Minibinder variants against a Clostridium acetyltransferase

The starting design was a 70-residue minibinder that laid two helices against a Clostridium acetyltransferase and ran a long tail across the neighbouring surface. Nothing was measured: all structures and outcomes here were computed predictions.

Target sequence: MIQNNRIYDRSKVIVEVIKEHELKECCFRLFQSDFGKMYYPTYKTVLEILKKAYRKNNIFVAKMDNAMLGFMWFSMDGVFSKFPYLNMLFVFPEFRESGIGRCLLNFFENMVCKESKIPKIKIFLLVKSSNTMALKLYLNSGYRELYTFEGLFRKKIDEILMIKEIINNK

Starting design: MTKEELKEAKKARARAFVAELREVVGPDPKVTASLDRFEAQLLDANGKGESERKVNFWSDPDEKPQPPAQ

On the binder's first helix, Phe17 lay against target Leu146, Tyr147 and Leu161, and Leu21 against target Phe80 and Phe124. The second helix gathered Val31, Ser34, Leu35 and Phe38 around that same Phe80. Binder Lys10, Glu20 and Asp28 formed salt bridges with target Glu150, Arg144 and Lys82, respectively. The tail passed target Phe149, hydrogen bonded through Ser59 to the target's Asp77 to Ser81 loop, and ended at target Leu89.

The first variant was R13K+D28E, and its predicted grip on the target neither tightened nor loosened. In the first helix, Lys13 only grazed target Tyr147, where arginine had rested. In the loop between the helices, Glu28 kept the salt bridge to target Lys82. Both changes preserved charge, which may explain the tolerance. The starting design remained the current lead.

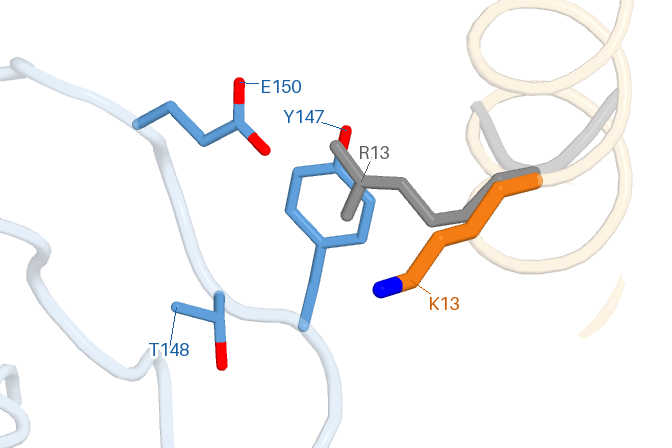
R13K beside target Tyr147, Thr148 and Glu150, with the old side chain in gray, the new one in orange and target residues in blue. The close-ups each come from a single predicted structure, whose polar contacts are dashed; some don't hold up in repeat predictions, and the text doesn't count them.

Introducing V25L raised the binder's predicted affinity. At the end of the first helix, valine had reached only target Phe83, whereas leucine also met Phe80, Lys122 and Phe124. The longer aliphatic side chain probably filled this largely aromatic patch more completely. This variant became the current lead.

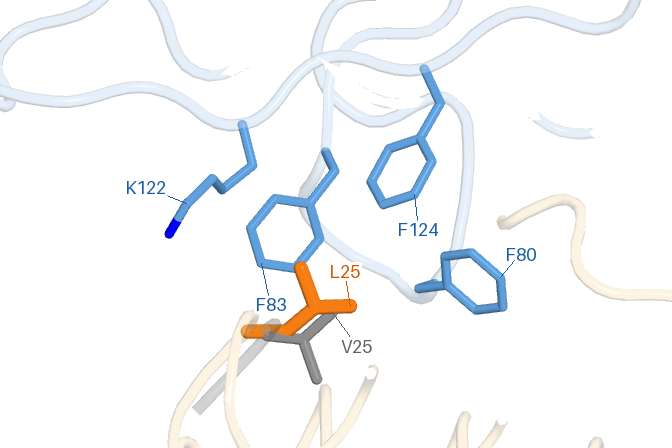
V25L among target Phe80, Phe83, Lys122 and Phe124.

Following S34W, the target was predicted to be bound less well than by the current lead. Ser34, in the second helix, had sat against target Phe80, and tryptophan extended to Ser81 as well. However, binder Leu21, Leu25 and Leu35 lost touch with target Phe124, Lys122 and Phe80, respectively. The bulky ring may have disturbed the seating of both helices, and the change was dropped.

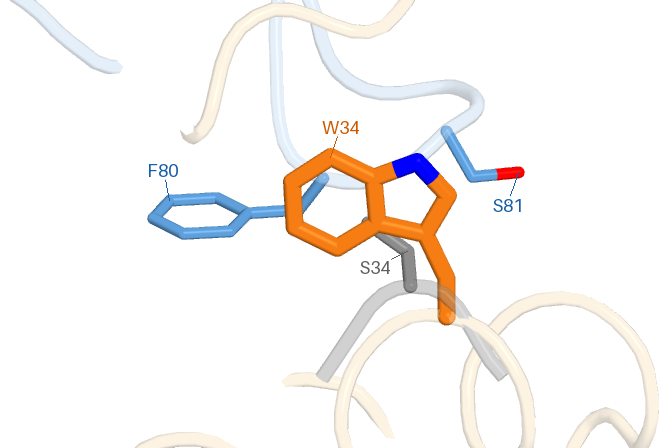
S34W next to target Phe80 and Ser81.

Computed binding, given D62N, stayed level. Asp62 in the tail had only brushed target Lys52, and asparagine found no lasting partner, so the negative charge apparently contributed little. The current lead kept Asp62.

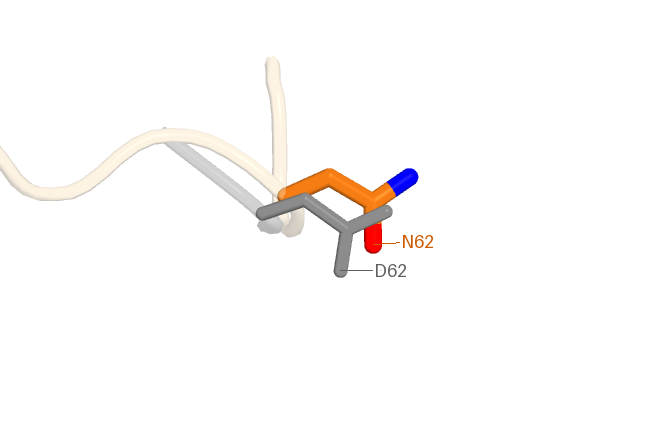
D62N, with no target residue near enough to be drawn.

The modelled grip of the L25F+S51H+Q66W variant loosened greatly, and the binder shifted on the target. Phe25 retained target Phe80 and Phe83 but lost Lys122 and Phe124. In the tail, His51 met target Lys155, where serine had skimmed Glu150 and Gly151. Trp66 gave up glutamine's hydrogen bond to target Tyr40 and its contact with Ile49. Either a poorly fitting ring at position 25 or a loosened tail could have contributed, but the changes were not separated. None was kept.

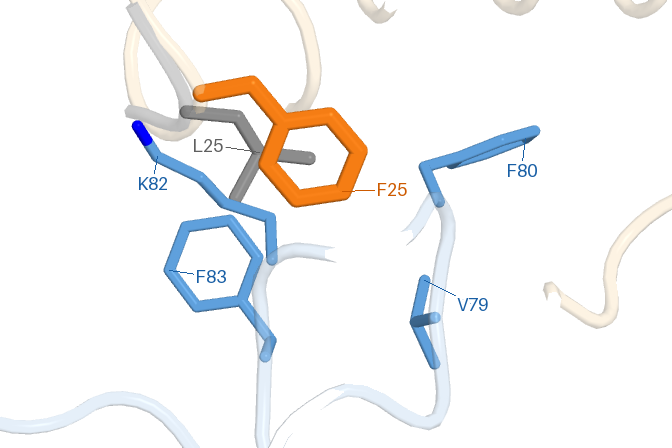
L25F with target Val79, Phe80, Lys82 and Phe83, the old binder superimposed on the new pose.

Introducing E20D+L42H+P68Y sharply lowered the predicted affinity. The shorter Asp20 lost the first helix's salt bridge to target Arg144, and His42 in the second helix lost leucine's contact with target Tyr147. In the tail, Pro68 had nestled among target Leu126, Val127, Phe153 and Glu159, of which tyrosine kept only Phe153. With losses in such separate regions, no single change could be blamed, and the variant was set aside.

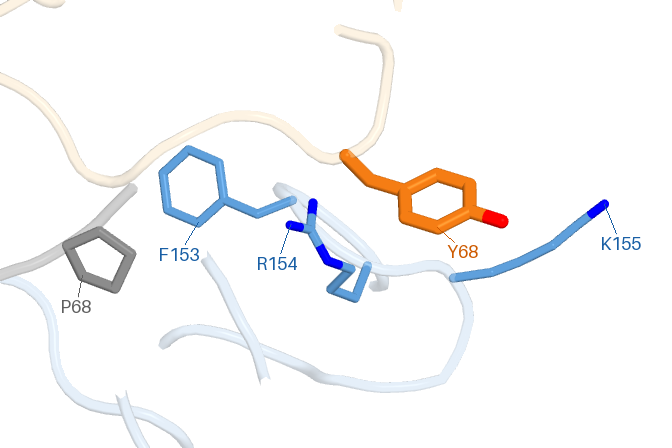
P68Y near target Phe153, Arg154 and Lys155, the old binder superimposed on the new pose.

Following E52M+F57L, the target was expected to be bound better than by the current lead. Both positions lay in the tail. Met52 gave up glutamate's side-chain hydrogen bonds but lay along target Tyr147, Phe149 and Glu150, keeping the backbone bond to Glu150. A neutral, hydrophobic chain plausibly suited these rings and the nearby acid better. Leu57 held on to target Val79 and Phe80 while losing phenylalanine's reach to Leu126, Phe149 and Leu161. The share of each change was unresolved, and both entered the current lead.

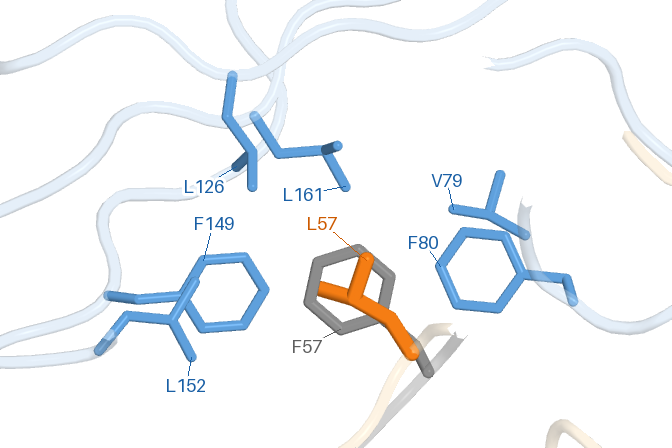
F57L with target Val79, Phe80, Leu126, Phe149, Leu152 and Leu161.

With V24L, predicted binding held steady. Val24, near the end of the first helix, had leaned on target Lys122, and Leu24 instead hydrogen bonded to it through the binder's backbone. The larger side chain found no new hydrophobic partner, and the current lead was unchanged.

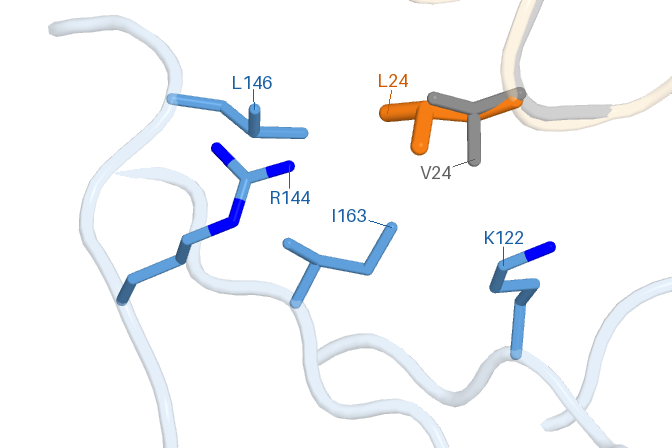
V24L near target Lys122, Arg144, Leu146 and Ile163.

The computed grip of the N46I+M52F variant was about that of the current lead. In the second helix, Ile46 lost asparagine's hydrogen bond to target Tyr147, while Phe52 reproduced methionine's contacts with target Tyr147, Phe149 and Glu150. Position 52 seemed to accept another hydrophobic residue, although opposing effects could have cancelled. Neither change was adopted.

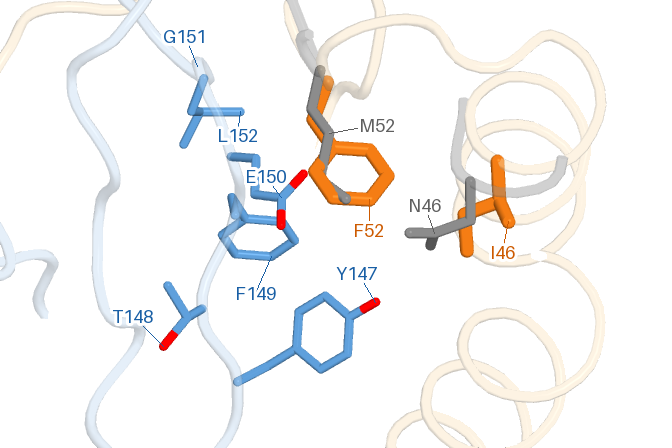
M52F and N46I along the target stretch from Tyr147 to Leu152.

Introducing Q70M left the predicted affinity much as it was. The binder's last residue kept its backbone hydrogen bond to target Leu89, gained another to Arg96, and set its new side chain against Leu89, Ala134 and Leu137. The contacts did not explain why these additions brought no benefit. Gln70 stayed.

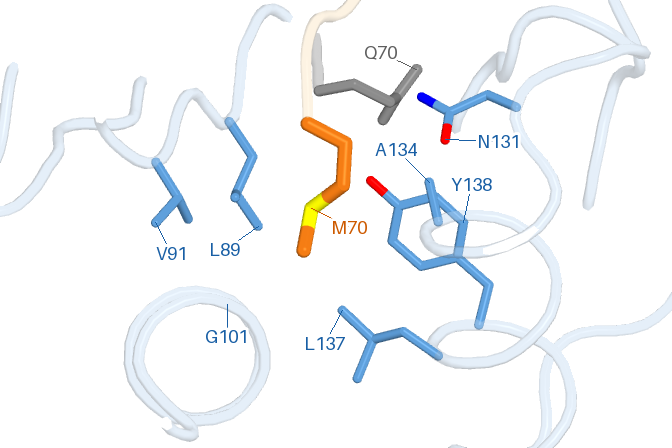
Q70M with target residues including Leu89, Ala134, Leu137 and Tyr138.

After K30M+S34K, the target was modelled as less well bound than by the current lead. In the second helix, position 30 moved from target Lys82 to Ser81, and Lys34 stayed on target Phe80 while adding a hydrogen bond to Ser81. Binder Leu21, however, came away from Phe80. As with tryptophan, a large residue at position 34 may have unsettled nearby packing, though K30M could also have been responsible. Both were discarded.

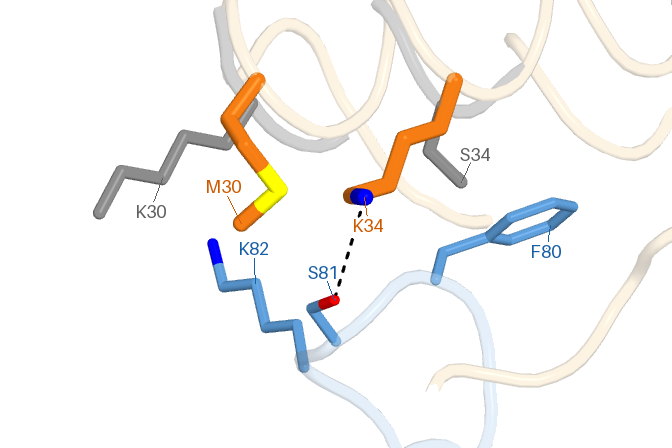
S34K and K30M beside target Phe80, Ser81 and Lys82.

Predicted binding, given W58F, stayed level. Trp58 in the tail had touched target Tyr85, Leu126, Leu152 and Phe153. Phenylalanine kept Tyr85 and Phe153 and picked up Val79, so a smaller aromatic ring appeared sufficient. The current lead retained tryptophan.

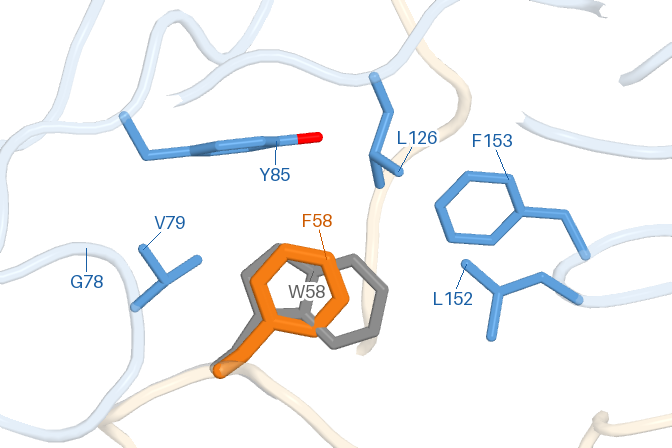
W58F with target Val79, Tyr85, Leu126, Leu152 and Phe153.

The expected grip of the F38L+M52F variant was neither tighter nor looser. Leu38 in the second helix remained on target Phe80 but no longer reached Phe149, and Phe52 again made the same contacts as methionine. Keeping both sites hydrophobic may have been enough to hold the interface. The current lead stood.

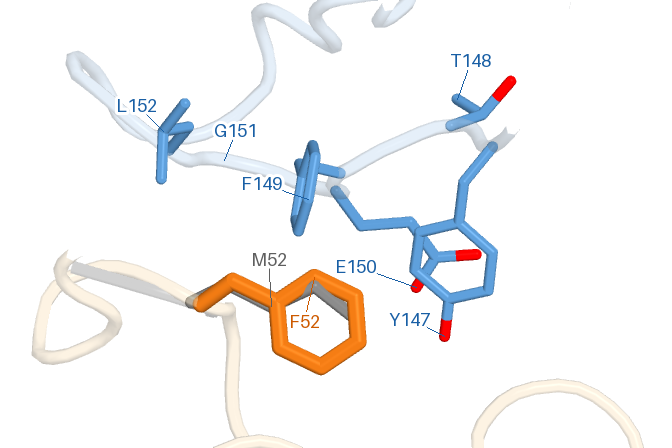
M52F alongside target Tyr147, Phe149, Glu150 and their neighbours.

Introducing V24L+F38L+P65G increased the computed affinity. Leu24 rested on target Lys122 as valine had, Leu38 kept target Phe80 without Phe149, and Gly65 largely gave up proline's contact with target Phe153. Elsewhere in the tail, Lys64 gained a hydrogen bond to the backbone of target Leu152, while Val55 and Trp58 gained contacts with target Leu152 and Val79, respectively. V24L alone and F38L with M52F had made little difference, so glycine may have let the tail settle differently. P65G was never tried alone, however, and a joint effect remained possible. All three passed into the current lead.

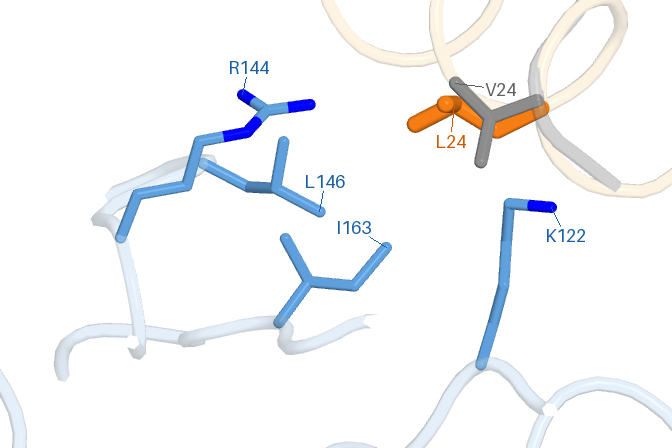
V24L in the triple variant, with target Lys122, Arg144, Leu146 and Ile163.

Following M52R, the target was predicted to be held more weakly than by the current lead. Arginine left methionine's place on target Tyr147 and Phe149, lost the backbone hydrogen bond to Glu150, and only skirted Gly151 and Leu152. It formed no salt bridge with Glu150 despite the opposite charge. Taken with glutamate, methionine and phenylalanine, this suggested that the site preferred hydrophobic contact to either charge. Met52 was kept.

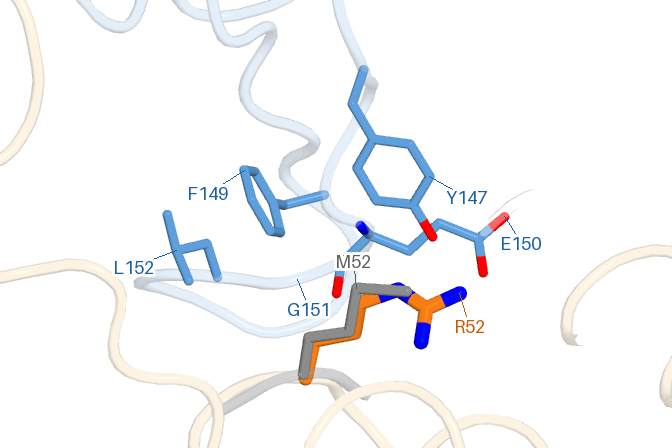
M52R with target Tyr147, Phe149, Glu150, Gly151 and Leu152.

Modelled binding, given A69V, was essentially unchanged. Near the tip of the tail, valine kept alanine's contacts with target Phe35, Met88 and Phe90 and added Leu30, but lost the backbone hydrogen bond to target Leu89. The gain and loss may have offset each other, and Ala69 remained.

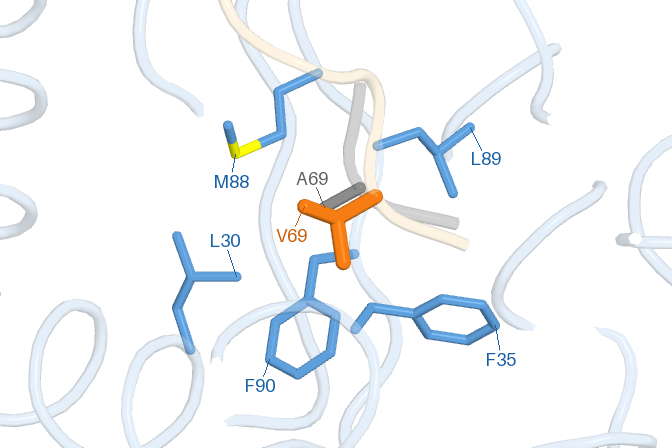
A69V among target Leu30, Phe35, Met88, Leu89 and Phe90.

The best design overall carried V24L+V25L+F38L+E52M+F57L+P65G. It was predicted to bind far better than the starting design, and its interface was modelled with confidence.

Final design: MTKEELKEAKKARARAFVAELRELLGPDPKVTASLDRLEAQLLDANGKGESMRKVNLWSDPDEKGQPPAQ

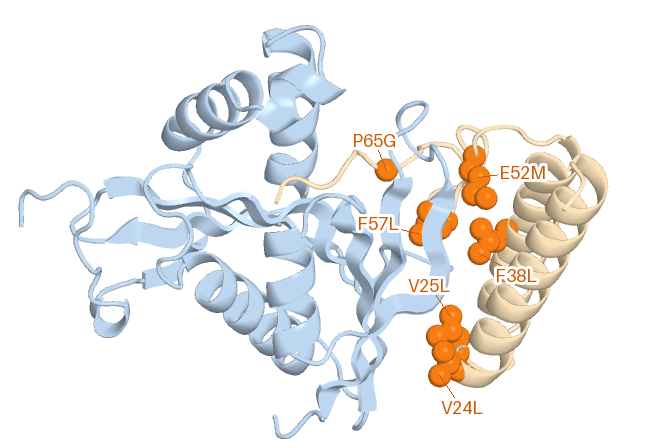
The whole final complex, with the target in pale blue, the binder in pale orange and side chains that differ from the start as orange spheres.

The predictions favored hydrophobic cover for two aromatic patches on the target. Around target Phe80, Phe83 and Phe124, this came from binder leucines at positions 21, 25, 35, 38 and 57, with the clearest evidence for leucine over valine at 25. Around target Tyr147 and Phe149, it came from binder Phe17, Leu42 and a hydrophobic residue at 52, either methionine or phenylalanine, whose backbone bonded to target Glu150. The best design also kept its salt bridges to target Lys82, Arg144 and Glu150. Its tail was held by an aromatic residue at 58, the hydrogen bonds of Ser59, and Pro67, Pro68 and Ala69, with glycine at 65 favored in combination with leucines at 24 and 38.

The predictions argued against arginine at binder position 52 and against bulk at 34, where a small serine did best. They also counselled caution with Phe25, His51, Trp66, Asp20, His42 and Tyr68, although these fared badly only in groups. Larger hydrophobic side chains at positions 69 and 70 added contacts without improving predicted binding.